Q: The target is a DUF3224 domain-containing protein from Pseudomonadota: MQITGTFNVDLTPADSDQNFGDHAQFGRMTLSKTFHGDLNGTSAGEMLSCRLPDAGSAGYVALEQFTGTVNGQSGSFVMQHYGVMSAQGQHLTLEILPGSGTDKLTGISGSVQIDIKDGTHHYTLDYELG

The starting antibody Fv, numbered sequentially along each chain, is: VH: QITLKESGPTLVKPTQTLTLTCTVSGFSVMYDDIHWIRQPPGKALEWLGVIQMWMIISYNAAFMSRLTITKDNSKNQVVLTMNNMDPVDTATYYCARMDDRTRIFDYWGQGTLVTVSS VL: DIQMTQSPSSLSASVGDRVTITCKASQDISKYVAWYQQKPGKAPKLLIYDASTLHTGVPDRFSGSGYGTDFTFTISSLQPEDIATYFCQQAKTQSATFGQGTKLEIK

Predicted structure:
């Protein structure tokens, strides 16, 4: 099943105990999102990142829990992120953590594509139940 | 050698859309966060929003229904669009870079005063 | 939204005086406060970040302290060129919020 919509996102810096100097700059953030469209609800999560300013590259991982409705079906699920950016471009993978679905979303699995158009985050969720 | 410069109209009529461009030199907007901040005359600075790496865009909740921030990495530019301008939106508009290691705005544009009146 | 309440709103002092300005955050922001100087018609200039760290090139008569919600900015010996408005900023979140400013004048 394929569903679409938009979201708003905030990142809030969080303390990190890791300091490797200026060459590999680690960061930690919390994230929150509000979803509109076929996903209707909010999410919250954690993000870890690393920048290599001399190399012109960066990477991040994140985990977030969505709570709300998927095509009117209530529940929650977890998404995980993997992202890399370099001079060659960027690659981003978002997947539903298998087994994380609750309530009417029990057994949900799938993947997410994000596209930014005119300052707005658009998602496409390809998912299955059960 | 690092500079940011705001450009766009200085006078806008109520209900019109404001479009401002931040032109950046000395670093790449692809890898660094560019913030928009405004200051009404004689008042405190107000944060409007940010565009970050991976095209992550966040807006101040008070303004998000009227704001759009985009960037063009090839031109090294960030664009602010604000719809339905009102006289209370009269302010000096700045773009600024946040140093994410220190969490501060270490480089600011000179600012552009935008007046909203009939 | 984290609010920054700055005091006083204006201050008059003589050259050589010690000047103190405070900011109070509406919630815990750890060390994440910055202080800026702004002269008329100019963009803010960073003076202090992480509550107490001087930005490169800033004279050491400027200092800052605090943790959590209560923060203090001090000019140990006021100079004529220090006439400006001073702002605090919470840097806990990327949606920065700023104090109302303190206009500093020479008597």
């Amino acid at each position: 099943m394929q569903i679409t919509g938009t979201f708003n996102v905030d990142l809030t810096p969080a303390d990190s105990d890791q300091n490797f100097g200026d060459h590999a700059q680690f960061g930690r953030m919390t994230l929150s999102k509000t979803f509109h469209g076929d996903l209707n609800g909010t999410s919250a999560g954690e993000m870890l990142s690393c920048r290599l300013p001399d190399a012109g590259s960066a990477g991040y991982v994140a985990l977030e829990q969505f709570t709300g409705t998927v095509n009117g079906q209530s529940g929650s699920f977890v998404m995980q992120h993997y992202g890399v950016m370099s001079a060659q471009g960027q690659h981003l993978t978002l997947e539903i953590l298998p087994g994380s679905g609750t309530d009417k979303l029990t057994g949900i699995s799938g993947s997410v594509q994000i596209d930014i158009k005119d300052g707005t985050h658009h998602y496409t969720l390809d998912y299955e139940l059960g | 050698q690092i500079t940011l410069k705001e450009s766009g109209p200085t006078l806008v009529k109520p209900t019109q859309t404001l479009t401002l461009t931040c032109t950046v030199s000395g670093f790449s907007v692809m890898y660094d966060d560019i913030h928009w901040i405004r200051q009404p005359p004689g008042k405190a600075l107000e944060w409007l929003g940010v565009i970050q790496m991976w095209m992550i865009i966040s807006y101040n909740a008070a303004f998000m229904s009227r704001l759009t921030i985009t960037k063009d990495n090839s031109k090294n530019q960030v664009v602010l669009t604000m719809n339905n301008m009102d006289p209370v939106d009269t302010a000096t508009y700045y773009c600024a870079r946040m140093d994410d290691r220190t969490r501060i705005f270490d480089y600011w544009g000179q600012g552009t005063l935008v007046t909203v009146s009939s | 939204d984290i609010q920054m309440t700055q005091s006083p709103s204006s201050l008059s002092a003589s050259v050589g005086d010690r000047v103190t300005i405070t900011c109070k955050a509406s919630q815990d922001i750890s060390k994440y406060v910055a202080w800026y100087q702004q002269k008329p018609g100019k963009a803010p200039k960073l003076l202090i970040y992480d509550a107490s760290t001087l930005h490169t090139g800033v004279p050491d008569r400027f200092s800052g302290s605090g943790y959590g919600t209560d923060f203090t900015f001090t000019i140990s010996s006021l100079q004529p060129e220090d006439i400006a408005t001073y702002f605090c900023q919470q840097a806990k979140t990327q949606s920065a919020t700023f104090g109302q400013g303190t206009k500093l004048e020479i008597k």

A: All structures and binding effects here are computed predictions, not laboratory measurements.

Q: Heavy Ile57 rests against target Gly119 and His121, its backbone hydrogen-bonding to the latter, while heavy Ser58 bonds to target Val9's backbone. Is heavy p.Ile57Asn + p.Ser58Leu an upgrade?

A: No, a large predicted downgrade from the start. No reliable binding pose emerges. Losing a nonpolar contact, a hydrogen-bonding hydroxyl or both may be responsible.

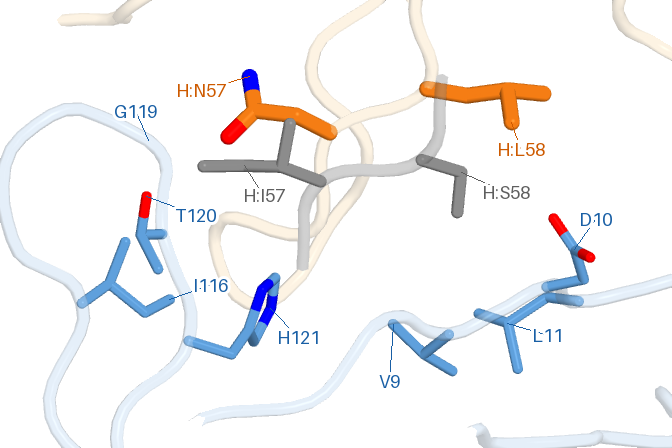
Heavy p.Ile57Asn + p.Ser58Leu near target Val9, Gly119 and His121, with old side chains gray, new ones orange and target residues blue. Throughout, dashed lines are the polar contacts of just the one model drawn; the text counts only contacts that most of the models share.

Q: Heavy Asp32 forms a salt bridge with target Arg51, and heavy Ile56 touches target Leu11. Does heavy p.Asp32Pro + p.Ile56Asn reduce binding?

A: Yes, predicted binding falls sharply, so the start remains the current lead. The antibody cannot be placed with confidence. Lost charge pairing, lost hydrophobic contact or proline's rigidity could each contribute.

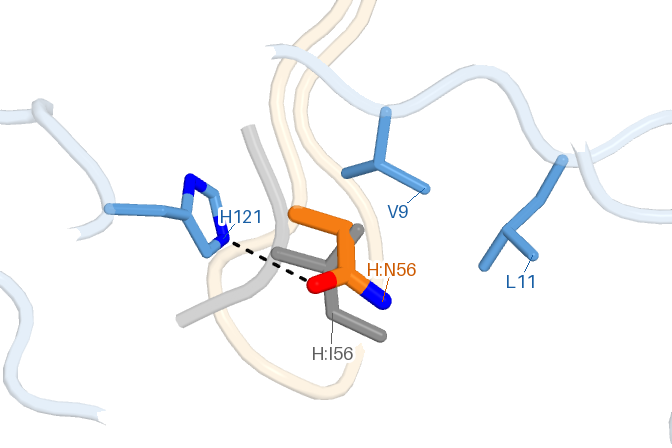
Heavy p.Ile56Asn near target Val9, Leu11 and His121.

Q: Heavy Ser58 hydrogen-bonds to target Val9, and light Tyr32 to target Asp15. How would binding shift with heavy p.Ser58Asn + light p.Tyr32Trp?

A: It is predicted to weaken greatly. The pose is again uncertain. Both variants replacing heavy Ser58 fare badly, suggesting that its small hydroxyl suits the target backbone, though neither isolates it.

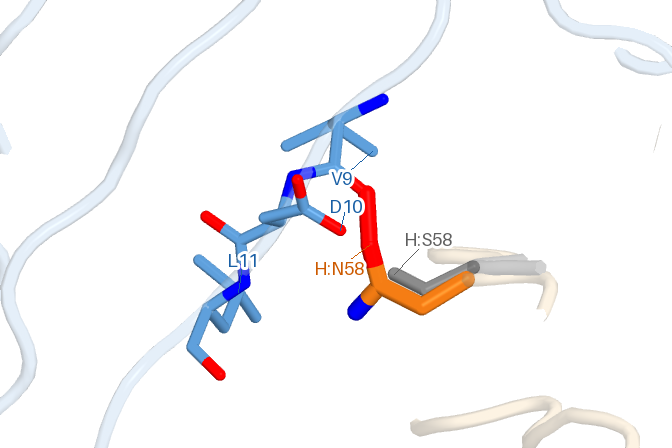
Heavy p.Ser58Asn near target Val9, Asp10 and Leu11.

Q: Heavy Gln52 grazes target Leu11. Heavy Met55 lies against target Ile116, its backbone bonding to target His121. Is heavy p.Gln52His + p.Met55Asn an upgrade?

A: Yes, a large predicted upgrade, and it becomes the current lead. Heavy His52 settles against target Leu11, heavy Asn55 only skims methionine's former partners, and heavy Met64 reaches target Asn8. Better packing on the leucine may help, but the two mutations' effects cannot be separated.

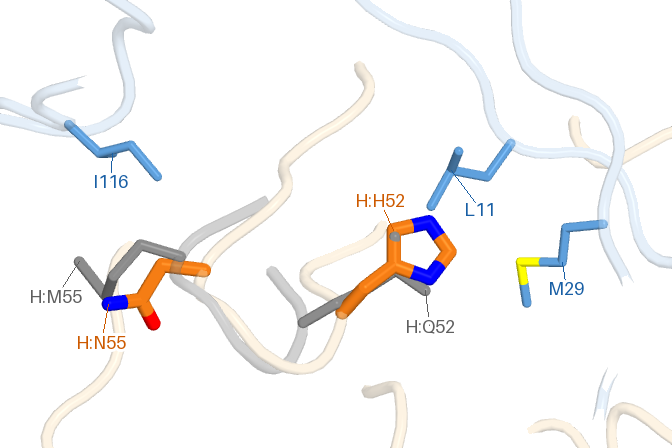
Heavy p.Gln52His + p.Met55Asn near target Leu11, Met29 and Ile116.

Q: Heavy Tyr31 hydrogen-bonds to target Arg51 and Gly56 and touches target Ser57, Ala58 and Met85. Heavy Trp54 covers target Ala58, Gly59, Tyr60, Met85 and Gln90. Does heavy p.Tyr31Ile + p.Trp54Phe reduce binding?

A: No, predicted binding increases, and both mutations carry forward. Heavy Ile31 keeps the backbone bond to target Arg51 and packs against it, while heavy Asp33 gains a salt bridge to that arginine. Heavy Phe54 meets target Tyr60, Gly83, Val84, Met85 and Gln90. The smaller nonpolar side chains may fit this surface better.

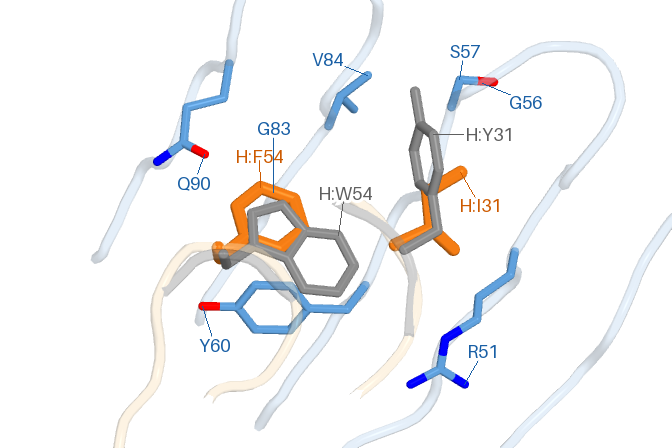
Heavy p.Tyr31Ile + p.Trp54Phe near target Arg51, Tyr60 and Val84.

Q: How would binding shift with heavy p.Asp33Thr + p.Phe54Ala, replacing that bridging aspartate and that ring?

A: It is expected to stay about level, so the current lead stands. Heavy Thr33 hydrogen-bonds to target Arg51, and heavy Ala54 still touches target Tyr60 and Met85. New packing by heavy His52 and Met53 may compensate for the ring.

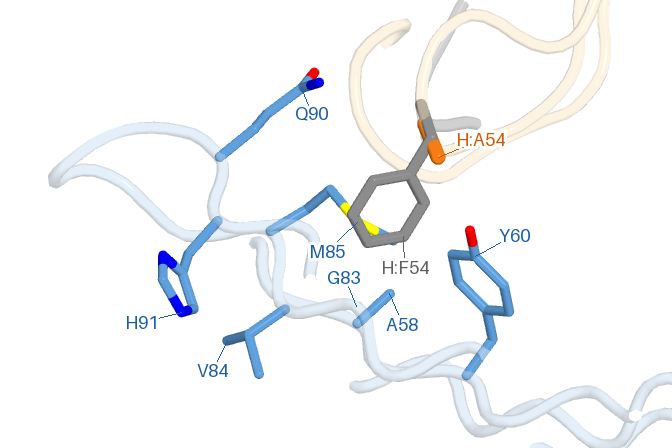
Heavy p.Phe54Ala near target Tyr60, Met85 and Gln90.

Q: Heavy Phe54 occupies the patch around target Tyr60 and Met85. Is heavy p.Phe54Arg an upgrade?

A: No, a steep modelled downgrade. Arginine hydrogen-bonds to target Gln90 and reaches target Leu92, but leaves target Gly83 and Val84. Its charge probably suits this largely nonpolar patch poorly.

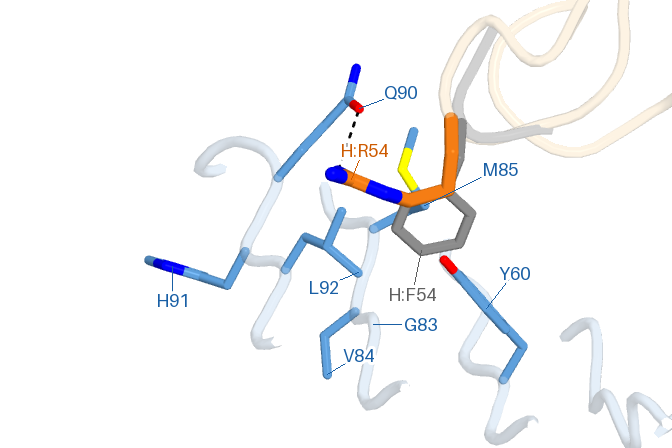
Heavy p.Phe54Arg near target Tyr60, Gln90 and Leu92.

Q: Heavy Tyr59 hydrogen-bonds to target Gly119's backbone, and light Gln94 to target Asp10 and the backbone of target Leu11. Does heavy p.Tyr59His + light p.Gln94Arg reduce binding?

A: Yes, it reduces predicted binding. Light Arg94 forms a salt bridge with target Asp10, but heavy His59 makes no lasting contact. The charge pair apparently cannot repay the lost backbone bonds.

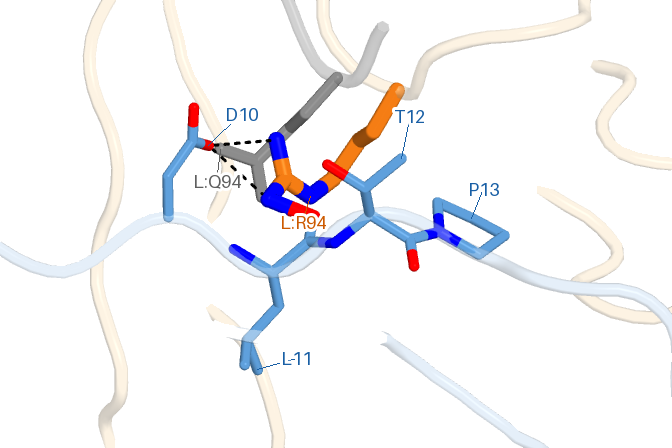
Light p.Gln94Arg near target Asp10, Leu11 and Pro13.

Q: Heavy Asp33 pairs with target Arg51, and heavy Asn55 now touches target Ile116. How would binding shift with heavy p.Asp33Val + p.Asn55Gly?

A: Little shift is predicted, and neither mutation is kept. Valine finds no stable partner, and glycine scarcely reaches the target. The salt bridge may be dispensable because heavy Asp100 also pairs with target Arg51.

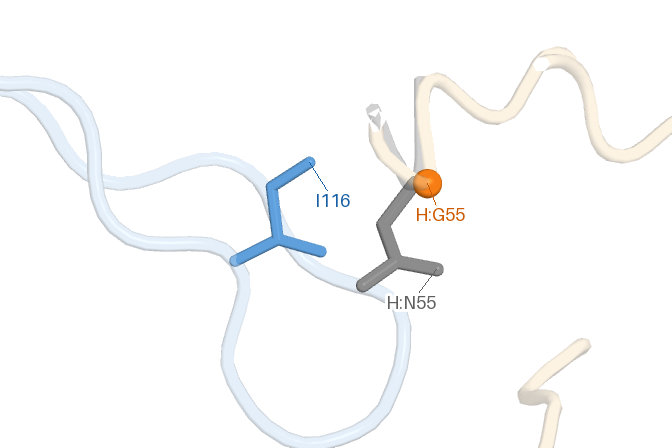
Heavy p.Asn55Gly near target Ile116.

Q: Heavy His52 sits against target Leu11. Is heavy p.His52Met an upgrade?

A: No, more of a predicted sidegrade, so histidine stays. Methionine covers the same leucine, suggesting either side chain can serve. Heavy Ile56 loses its contact there, while heavy Ser58 gains a bond to target Asp10.

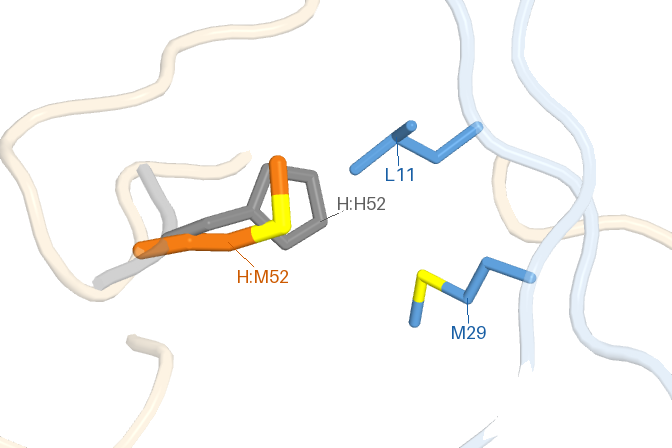
Heavy p.His52Met near target Leu11 and Met29.

Q: Heavy Phe54 spans target Tyr60, Gly83, Val84, Met85 and Gln90. Does heavy p.Phe54Val reduce binding?

A: Yes, computed binding drops. Valine touches target Met47, Tyr60 and Met85 but loses the rest. Lost coverage alone does not explain this, since the variant containing alanine holds level.

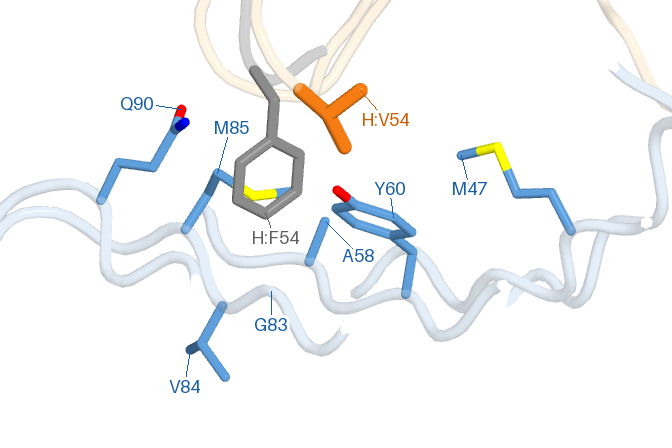
Heavy p.Phe54Val near target Met47, Tyr60 and Met85.

Q: Heavy Phe54 covers that same patch, while heavy Asp100 touches target Met29 and pairs with target Arg51. How would binding shift with heavy p.Phe54Tyr + p.Asp100Met?

A: It is expected to weaken. Tyrosine keeps the ring's contacts and adds hydrogen bonds to the target backbone, while methionine touches target Pro13 and Met29 without the salt bridge. The cost could come from losing that bridge or from burying a hydroxyl.

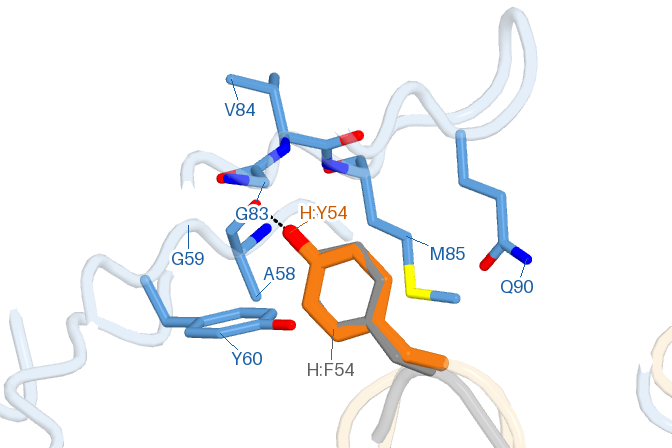
Heavy p.Phe54Tyr near target Gly83, Val84 and Met85.

Q: Heavy Asn55 leans on target Ile116. Is heavy p.Asn55Gly alone an upgrade?

A: No, a modelled sidegrade, so asparagine stays. Glycine merely brushes target Ile116 and His121, suggesting that asparagine's side chain adds little.

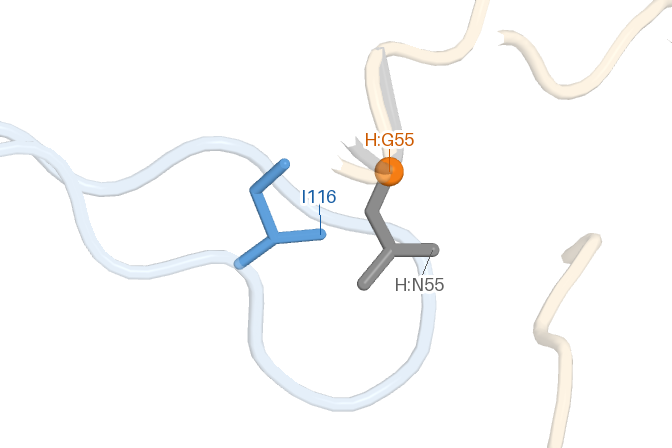
Heavy p.Asn55Gly beside target Ile116.

Q: Heavy Met98 has no consistent contact with the target. Does heavy p.Met98Tyr reduce binding?

A: No, it increases predicted binding, making this variant the current lead. Heavy Tyr98 packs against target Pro13, and heavy Arg101 gains a bond to target Gly21's backbone. That bond also appears in variants that do not improve, so the aromatic ring against proline, a commonly favorable pairing, is the likelier cause.

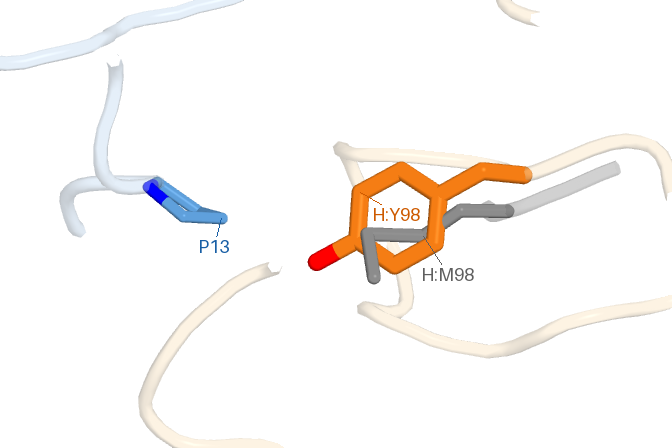
Heavy p.Met98Tyr near target Pro13.

Q: Which design is best overall?

A: The one carrying heavy p.Tyr31Ile + p.Gln52His + p.Trp54Phe + p.Met55Asn + p.Met98Tyr, with a confidently modelled interface and far better predicted binding than the start: VH: QITLKESGPTLVKPTQTLTLTCTVSGFSVMIDDIHWIRQPPGKALEWLGVIHMFNIISYNAAFMSRLTITKDNSKNQVVLTMNNMDPVDTATYYCARYDDRTRIFDYWGQGTLVTVSS VL: DIQMTQSPSSLSASVGDRVTITCKASQDISKYVAWYQQKPGKAPKLLIYDASTLHTGVPDRFSGSGYGTDFTFTISSLQPEDIATYFCQQAKTQSATFGQGTKLEIK

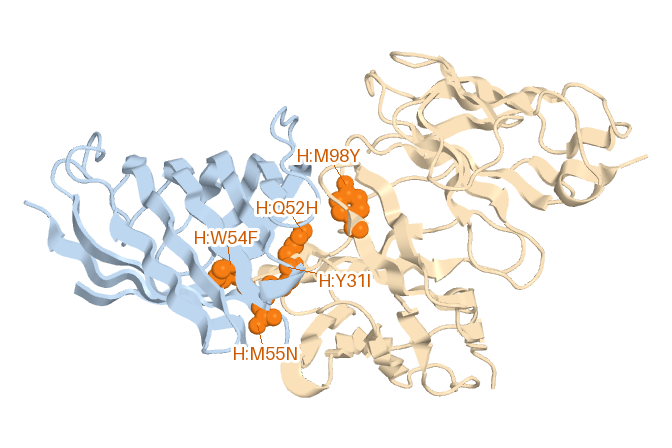
The final complex, with the target pale blue, the binder pale orange and side chains that differ from the start as orange spheres.

Q: What does this target want from a binder?

A: The predictions favor phenylalanine at heavy 54 against target Tyr60 and Met85, tyrosine at heavy 98 against target Pro13, and histidine or methionine at heavy 52 against target Leu11. On evidence from paired mutations only, they also favor heavy Ile31 and Asp100 around target Arg51, nonpolar heavy Ile56 and Ile57, and hydrogen bonds to the target backbone from heavy Ser58, heavy Tyr59 and light Gln94. Heavy 33 tolerates losing its charge, and heavy 55 needs little side chain.

They disfavor valine and especially arginine at heavy 54 and, less certainly, proline at heavy 32 or larger side chains at heavy 58.